# Fitting a minibinder to the repressor NrdR

The binder covered a largely helical surface of the transcriptional repressor NrdR from Lentisphaera, where aliphatic and aromatic side chains lay among lysines, arginines and acidic residues. All structures and binding outcomes described here came from computation, not from experiment.

Target sequence: MRCPECSNTSNKVLETRLSKDRNILRRRRQCNSCNTRFSTQEEMVRGDLMVIKSGGRKEDFNIQKVREGLQLALRKRPVGDDAINEAVENIKLSVSDRLDREVFSHEIGEMVMIELKRLDEVAYVRFASVYREFKDASEFIETIQSMQSVDYDSDQQ

Starting binder, 63 residues: GLQELLDEMRERIAEAEDLEPIHRALLYDVVRTIEEEGIEFTDEQIDELEDLFSLYMAADYFP

This is the structural model for those sequences.
């Protein structure tokens, strides 16, 4: 760990606390070179957690994809950043509690859906309807047209 | 308007490194189909197209 002021890696721990909610050690540290005090957090890292995609392909778990998905689903909704950050942490904890080294993409999607339903039912419905059903470009386009379709204009001659 | 959105969509699809190949192909096909068939959208449908596209681009993890 590097001091945020001088980049020296020698420091001492002044205080340690355990967060019961997250199983995280928080430490207050002091740089031995410049005496700057700073805080660090320590948690168990499941370093090789893989996501199994629908096609069988595997990739590293990326919490930022979860955050971006939540932010986009909640765009234009009355849900603030603090609530989104909480949802991200809930999903991160759920993934970390698993004993498996691998998690299916749809399992993460289900965790996202649970948080969206708690946060905003409109965003939940939008997310669920969009991502489960598309087979081709025609279906994607028809979904947009059906949401805003005004086929009735022909009756107003 | 719509063409400006389609141009942006194409750029974002090309720049996406984490997008699954099948999703990439789908989104390119959407852009191509709208342009080639001359499909018109209302302003509200254009907004929905942008929202739906953005959700599809960002959400690799689906139920």
């Amino acid at each position: 760990m590097r001091c945020p002021e001088c980049s020296n890696t020698s420091n001492k721990v002044l205080e340690t606390r355990l967060s019961k909610d997250r199983n995280i050690l928080r430490r207050r540290r002091q740089c031995n070179s410049c005496n700057t005090r700073f805080s660090t957090q320590e948690e168990m890292v499941r370093g090789d957690l893989m996501v199994i995609k629908s096609g069988g392909r595997k990739e590293d778990f990326n919490i930022q994809k979860v955050r971006e998905g939540l932010q986009l689903a909640l765009r234009k909704r009355p849900v603030g950043d603090d609530a989104i950050n909480e949802a991200v942490e809930n999903i991160k904890l759920s993934v970390s509690d698993r004993l498996d080294r691998e998690v299916f993409s749809h399992e993460i999607g289900e965790m996202v859906m649970i948080e969206l339903k708690r946060l905003d039912e409109v965003a939940y419905v939008r997310f669920a309807s969009v991502y489960r059903e598309f087979k081709d470009a025609s279906e994607f386009i028809e979904t947009i047209q059906s949401m805003q379709s005004v086929d009735y204009d022909s009756d107003q001659q | 308007g719509l063409q400006e959105l389609l141009d942006e969509m194409r750029e974002r699809i090309a720049e996406a490194e984490d997008l699954e190949p099948i999703h990439r192909a789908l989104l390119y096909d959407v852009v191509r189909t709208i342009e080639e068939e001359g499909i018109e959208f209302t302003d509200e449908q254009i907004d929905e197209l942008e929202d739906l596209f953005s959700l599809y681009m960002a959400a690799d993890y689906f139920p």

At the start, the binder's second helix and the following loop lay against target Phe140, Ile141 and their neighbours. Its third helix ran from target Ile144 past Arg126 and Leu72, ending near Val51, Ile108 and Phe127. Each variant was made from the best design so far and compared with it.

## 1. Asp51→Leu + Leu55→Phe

Predicted binding was essentially unchanged by these third-helix substitutions. Leu51 still touched target Arg75 but lacked the aspartate's salt bridges to Arg75 and Arg126, while the larger Phe55 added contact with target Phe127 and Val130. Extra packing may have offset the lost charge pairing. The starting design was retained.

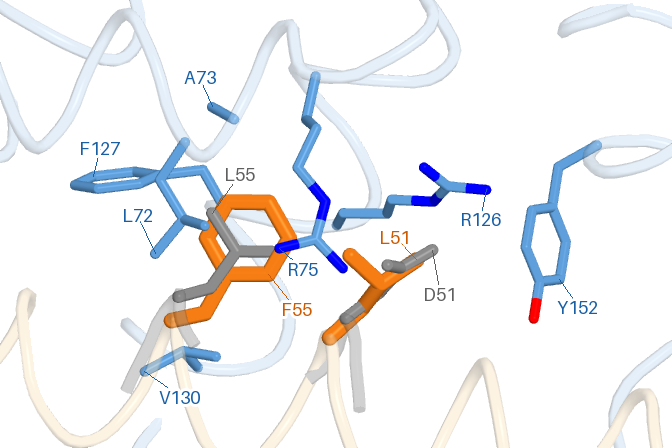
Asp51→Leu and Leu55→Phe near target Arg75, Arg126 and Phe127, with old side chains gray, new ones orange and target residues blue. These views use one predicted model apiece and draw its polar contacts as dashes; some don't hold up in repeat predictions, and the text doesn't count them.

## 2. Asp29→Tyr

This variant was predicted to bind worse and was dropped. In the second helix, Asp29 had only grazed target Ala137. With tyrosine there, the binder could not be placed reliably, so no contacts were available to explain the loss.

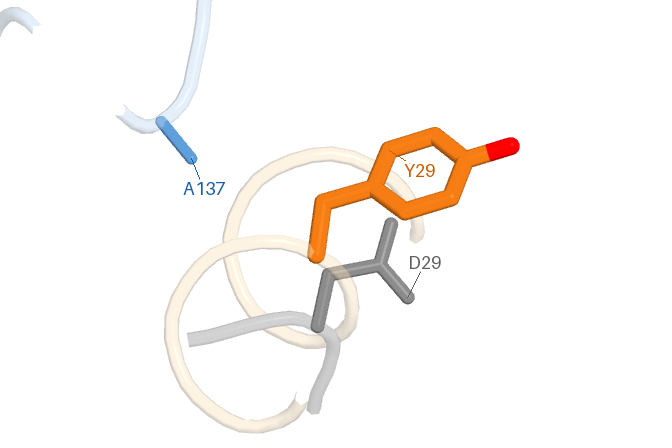
Asp29→Tyr beside target Ala137.

## 3. Phe41→Tyr + Leu49→Tyr

Together, these tyrosines reduced predicted binding and were discarded. The binder's loop residue Phe41 had rested against target Ile141, Ile144 and Gln145, and its third-helix Leu49 against target Phe140 and Ile144. Added bulk and hydroxyl groups may have suited this greasy patch poorly, but the modelled arrangement was too uncertain to tell.

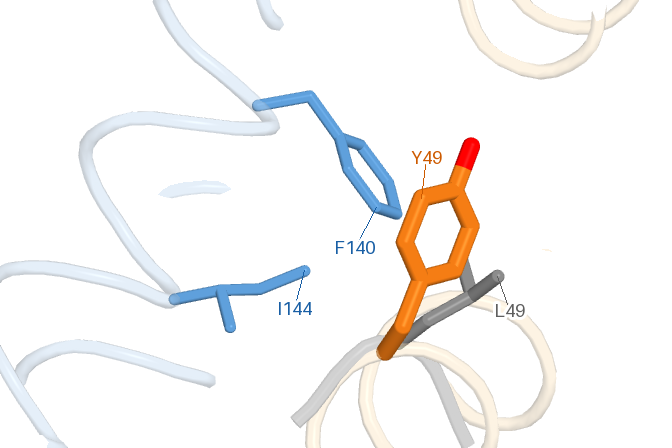
Leu49→Tyr beside target Phe140 and Ile144.

## 4. Leu27→Met + Phe41→Tyr

Predicted binding stayed about the same, and neither substitution was kept. Met27 touched target Phe140 as leucine had, while Tyr41 retained only target Ile144 among the phenylalanine's partners. Since Tyr41 was tolerated here, Leu49→Tyr became the likelier cause of the previous loss, although it was never tested alone.

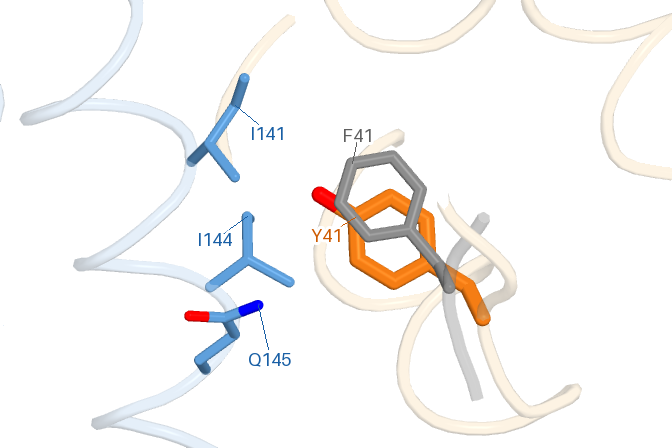
Phe41→Tyr near target Ile141, Ile144 and Gln145.

## 5. Ser54→Met

This substitution was expected neither to help nor to hurt, so the starting design remained. Ser54, in the third helix, had sat against target Leu72, which the longer methionine merely brushed. Elsewhere, binder Glu50 gained a salt bridge to target Arg75, while binder Asp60 lost one to target Lys53. A more hydrophobic side chain did not automatically pack better.

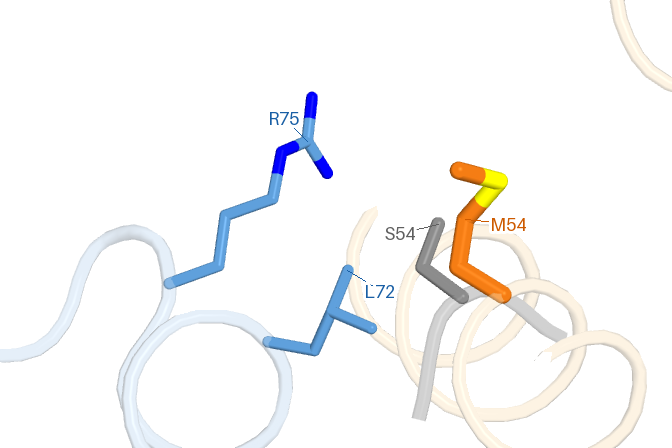
Ser54→Met near target Leu72 and Arg75.

## 6. Glu44→Gly + Pro63→Arg

Predicted binding was far stronger, and this became the best design so far. At the binder's C-terminus, Pro63 had made only glancing contact with target His106 and Phe127. Arg63 formed a salt bridge with target Glu133, hydrogen-bonded to the backbone of target Val130, and used its own backbone to hydrogen-bond with target Ser105.

Arginine offers reach, positive charge and hydrogen-bond donors, all of which proline lacks. Glu44 had scarcely met target Gln148, and Gly44 had no steady partner, so Arg63 was the more plausible source of the gain, though the pair was not separated.

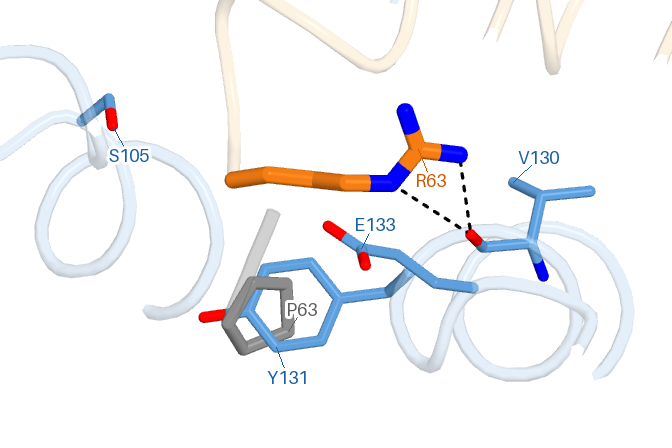
Pro63→Arg among target Ser105, Val130, Tyr131 and Glu133, with the old binder laid onto the new pose.

## 7. Thr33→Phe + Asp60→Trp

This pair was expected to hurt binding and was not carried forward. Phe33 kept the second helix's contact with target Ile141 and added Ala137 and Ser138. Asp60 had lightly touched target Lys53, whereas Trp60 lay against target Tyr131, Glu133 and Phe134 and hydrogen-bonded to the Val130 backbone. However, binder Asp47 lost its salt bridge to target Lys76, and binder Leu26 and Leu52 lost packing. Accommodating the rings may have disturbed the fit elsewhere.

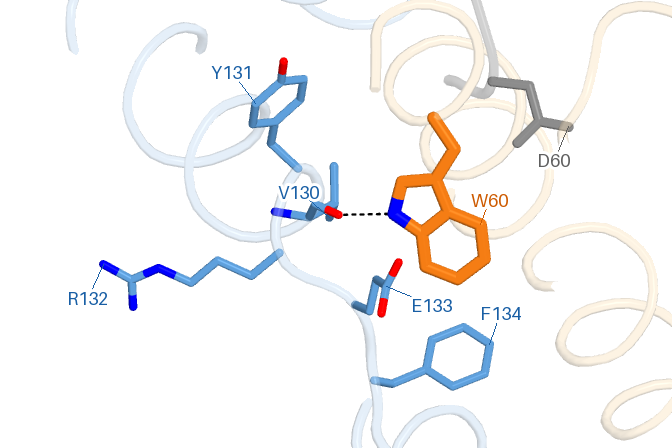
Asp60→Trp near target Val130, Tyr131, Glu133 and Phe134.

## 8. Ile39→Arg + Arg63→Glu

Predicted binding was weaker, so Ile39 and Arg63 stayed. In the binder's loop, Arg39 still met target Ile141. Glu63 made backbone hydrogen bonds with target Ser105 and His106 but lost the arginine's links to target Val130 and Glu133. A negative charge probably suited the neighbourhood of Glu133 poorly, although placing Arg39 against a hydrophobic residue could also have contributed.

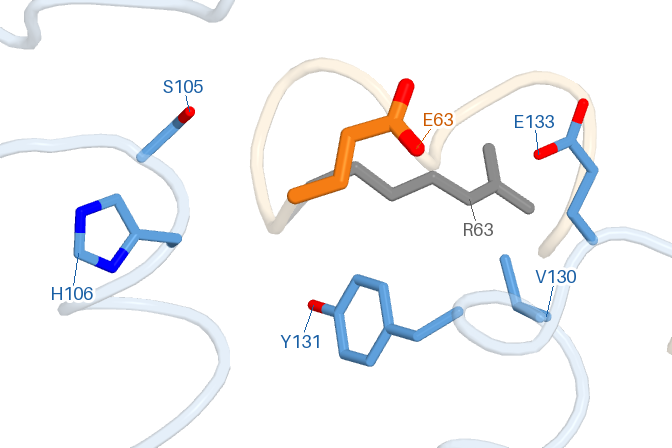
Arg63→Glu near target Ser105, His106, Val130 and Glu133.

## 9. Leu26→Asp + Tyr28→Glu

With these second-helix substitutions, the design was predicted to bind worse and was set aside. Leu26 had leaned on target Asp136, while Asp26 only skimmed target Phe134. Position 28 had no lasting target contact in either form. Lost packing, perhaps with repulsion from target Asp136, was a reasonable explanation.

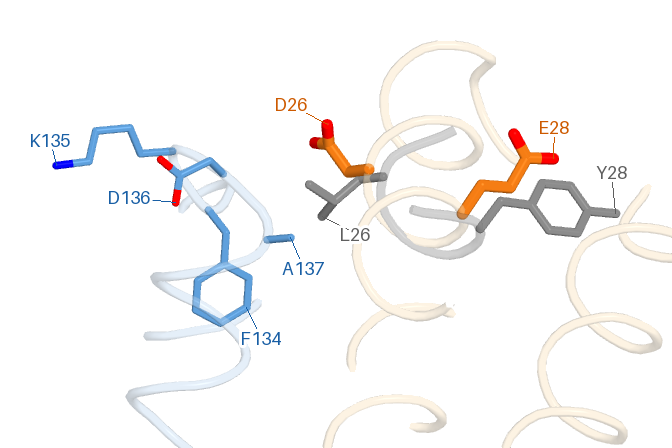
Leu26→Asp and Tyr28→Glu, shown with target Phe134, Lys135, Asp136 and Ala137.

## 10. Ala59→Met

Predicted binding improved, making this the best design so far. Near the end of the third helix, Ala59 had hardly reached target Val130. Met59 packed against target Phe127, Val130 and Tyr131, and neighbouring binder Asp60 gained a salt bridge to target Arg57. Methionine's flexible, nonpolar chain probably filled space beside the aromatic rings that a methyl group had left empty.

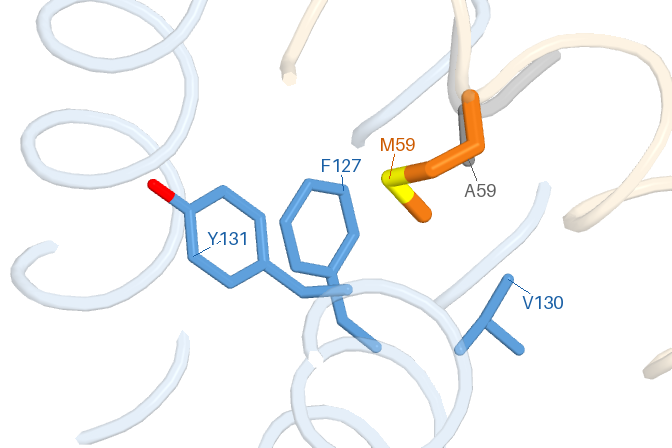
Ala59→Met beside target Phe127, Val130 and Tyr131.

## 11. Leu55→Met + Met59→Ser

This combination sharply reduced predicted binding and was rejected. Met55 kept the leucine's partners and added target Leu72 and Ala73. The small, polar Ser59, however, gave up target Phe127 and Tyr131 and only grazed Val130, and the salt bridge from binder Asp60 to target Arg57 disappeared. The contacts pointed to position 59 as the likely problem.

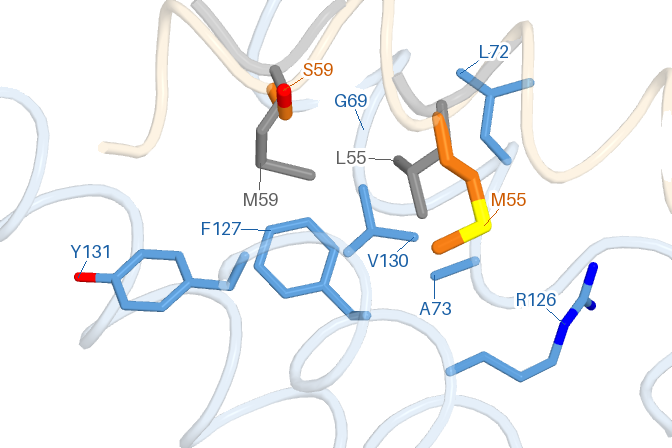
Leu55→Met and Met59→Ser near target Leu72, Phe127, Val130 and Tyr131.

## 12. Tyr61→Phe

Predicted binding was about the same, and tyrosine was retained. The binder's new phenylalanine lost the hydrogen bond to the backbone of target Asn62, but kept contact with target Val51, Glu59, Lys65 and Ile108 and added Val66 and the target's own Phe61. The ring's packing appeared to matter more than its hydroxyl.

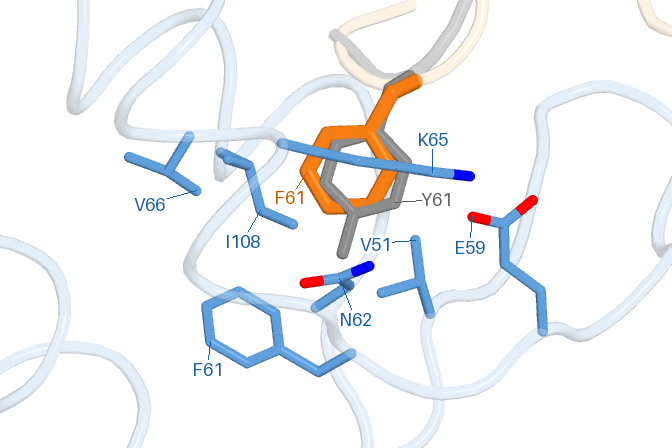
Binder Tyr61→Phe among target Val51, Asn62, Lys65, Val66 and Ile108.

## 13. Leu26→Thr + Thr42→Val

These substitutions weakened predicted binding and were dropped. The shorter Thr26 lost the contact with target Asp136, while loop position 42 had no steady partner before or after. Binder Asp60 also lost its salt bridges to target Lys53 and Arg57. As in variant 9, the result suggested a role for leucine's packing at position 26 without isolating it.

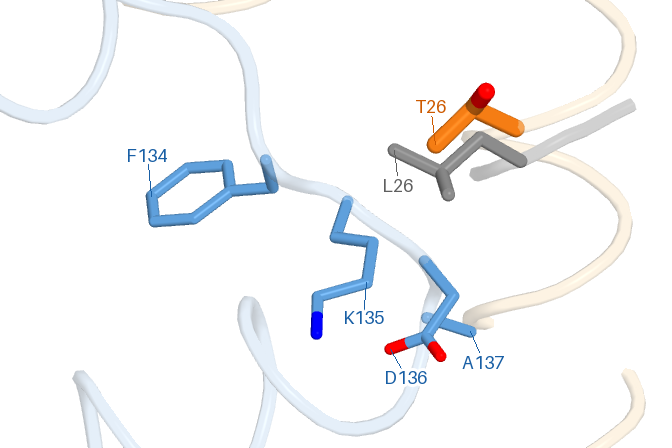
Leu26→Thr near target Phe134, Lys135, Asp136 and Ala137.

## 14. Met59→Lys + Phe62→Leu

The variant was predicted to bind far worse and was discarded. Binder Phe62 had nestled among target Val66, Gly69, Ile108, Gly109, Val112 and Phe127, of which Leu62 reached only Phe127. Lys59 exchanged methionine's packing for faint contact with target Val130 and Glu133. An underfilled pocket and a charge beside a nonpolar patch could each have been costly.

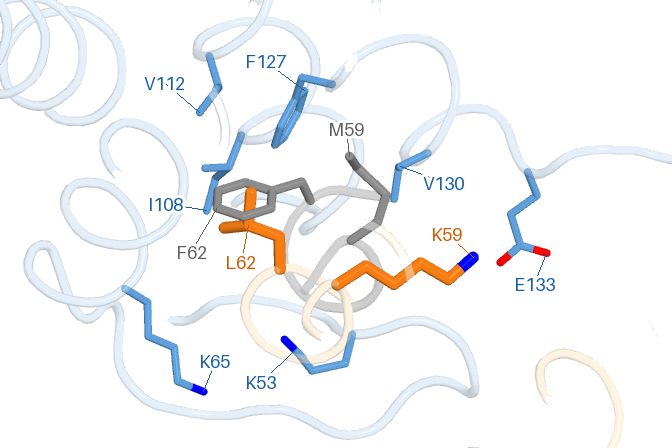
Met59→Lys and Phe62→Leu near target Ile108, Val112, Phe127 and Val130.

## 15. Asp47→Glu

Lengthening this third-helix acid left predicted binding effectively unchanged, so Asp47 stayed. Both residues lay against target Lys76 and formed a salt bridge with it. The flexible lysine could presumably accommodate either length.

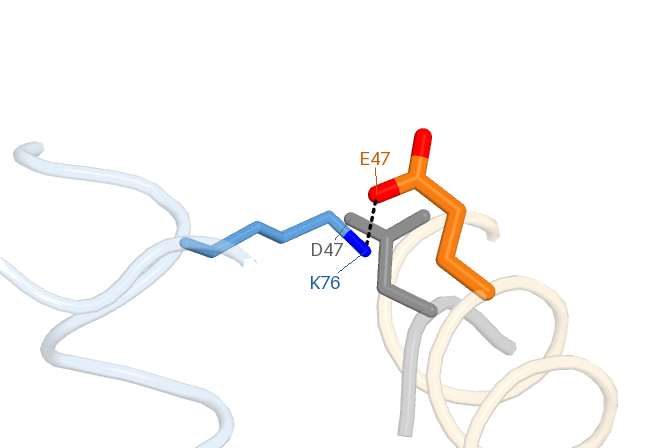
Asp47→Glu beside target Lys76.

## 16. Glu48→Ala + Leu55→Ile

This pair was expected to help binding and gave a new best design so far. Ile55 kept contact with target Arg126, Phe127 and Val130 and added Leu72 and Ala73. Ala48 surrendered a salt bridge to target Arg126, while binder Leu52 shifted from target Thr143 and Ile144 to Arg126 and Met147.

The smaller alanine and the beta-branched isoleucine may have let the third helix settle more snugly. Neither could be credited alone, particularly as Met55 had reached the same target residues in variant 11.

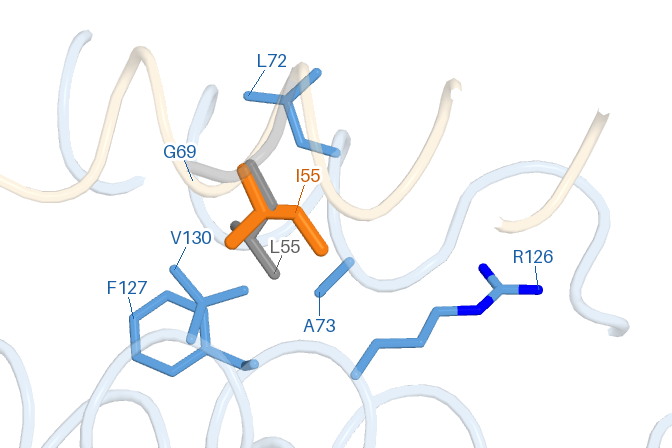
Leu55→Ile among target Leu72, Ala73, Arg126, Phe127 and Val130.

## 17. Asp51→Tyr + Leu52→Trp

Predicted binding was much weaker, and neither aromatic residue was kept. Asp51 had formed salt bridges with target Arg75 and Arg126 and a hydrogen bond with target Tyr152. Tyr51 replaced these with packing and a hydrogen bond to the backbone of target Ala73. Trp52 reached target Ser129 and Phe134, among others, but left Arg126 and Phe140. Lost charge pairing and crowding may have outweighed the new contacts, although variant 1 had tolerated losing Asp51 in another setting.

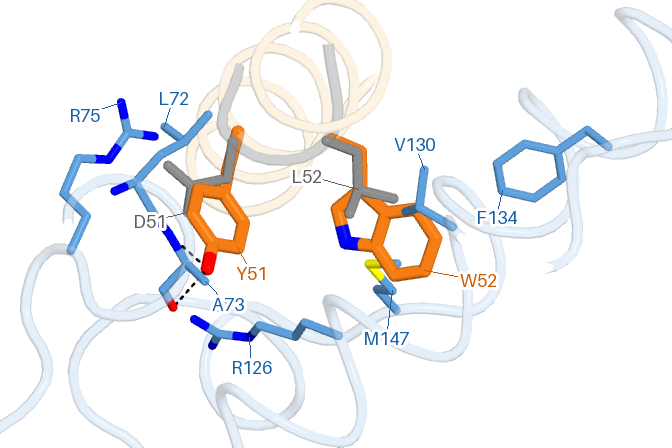
Asp51→Tyr and Leu52→Trp near target Arg75, Arg126, Phe134 and Met147.

## 18. Tyr61→Arg

Arginine here reduced predicted binding and was not adopted. Arg61 still touched target Lys65 and gained a salt bridge to Glu68, but abandoned target Val51, Glu59 and Ile108 and the hydrogen bond to Asn62. Because phenylalanine had managed without that bond, lost ring packing was the likelier cause.

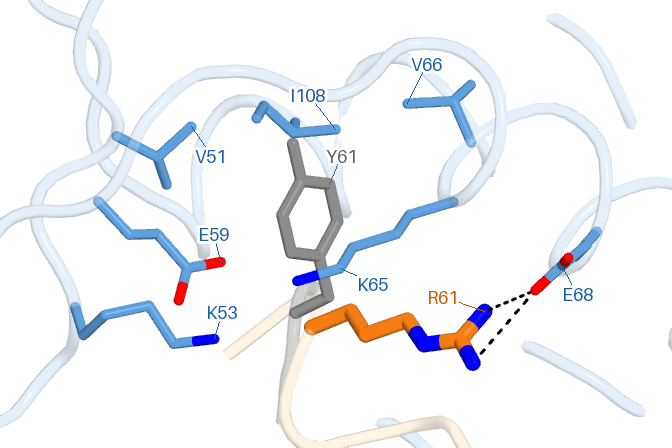
Tyr61→Arg near target Val51, Lys65, Glu68 and Ile108.

## The resulting design and the target's preferences

The best design overall was variant 16, carrying Glu44→Gly + Glu48→Ala + Leu55→Ile + Ala59→Met + Pro63→Arg. It was predicted to bind far better than the starting design, and its interface was modelled with confidence.

Final sequence: GLQELLDEMRERIAEAEDLEPIHRALLYDVVRTIEEEGIEFTDGQIDALEDLFSIYMAMDYFR

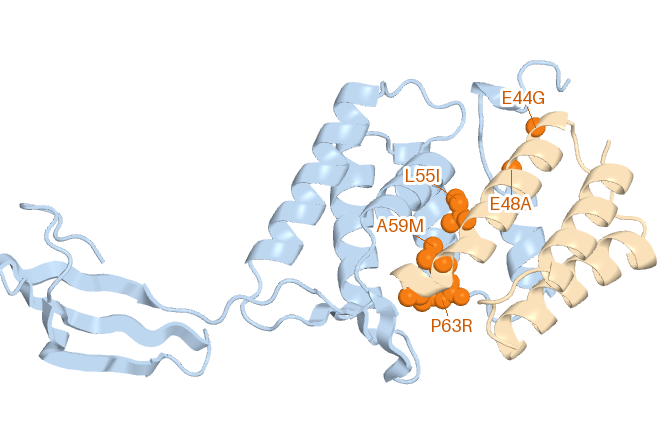
The whole final complex, with the target pale blue, the binder pale orange and side chains that differ from the start as orange spheres.

The predictions favored a nonpolar face on the binder's third helix: Leu52, Ile55 and Met59 around target Val130, followed by aromatic rings at 61 and 62 near target Ile108. Single substitutions supported methionine over alanine at 59 and either tyrosine or phenylalanine at 61. The preferences at 52, 55 and 62, like those for alanine at 48 and leucine at 26 and 49, rested on paired substitutions and were less certain.

Around that face, the favored designs matched the target's charges, with Arg63 facing target Glu133, either acid at 47 facing target Lys76, and Asp51 facing target Arg75 and Arg126. The predictions argued against tyrosine at 29 and arginine at 61, and against combinations that put polar residues at 26 or 59, an acid at 63, or large rings at 49, 52 or 60. They favored side chains that fitted the local space and chemistry over those that simply touched more of the target.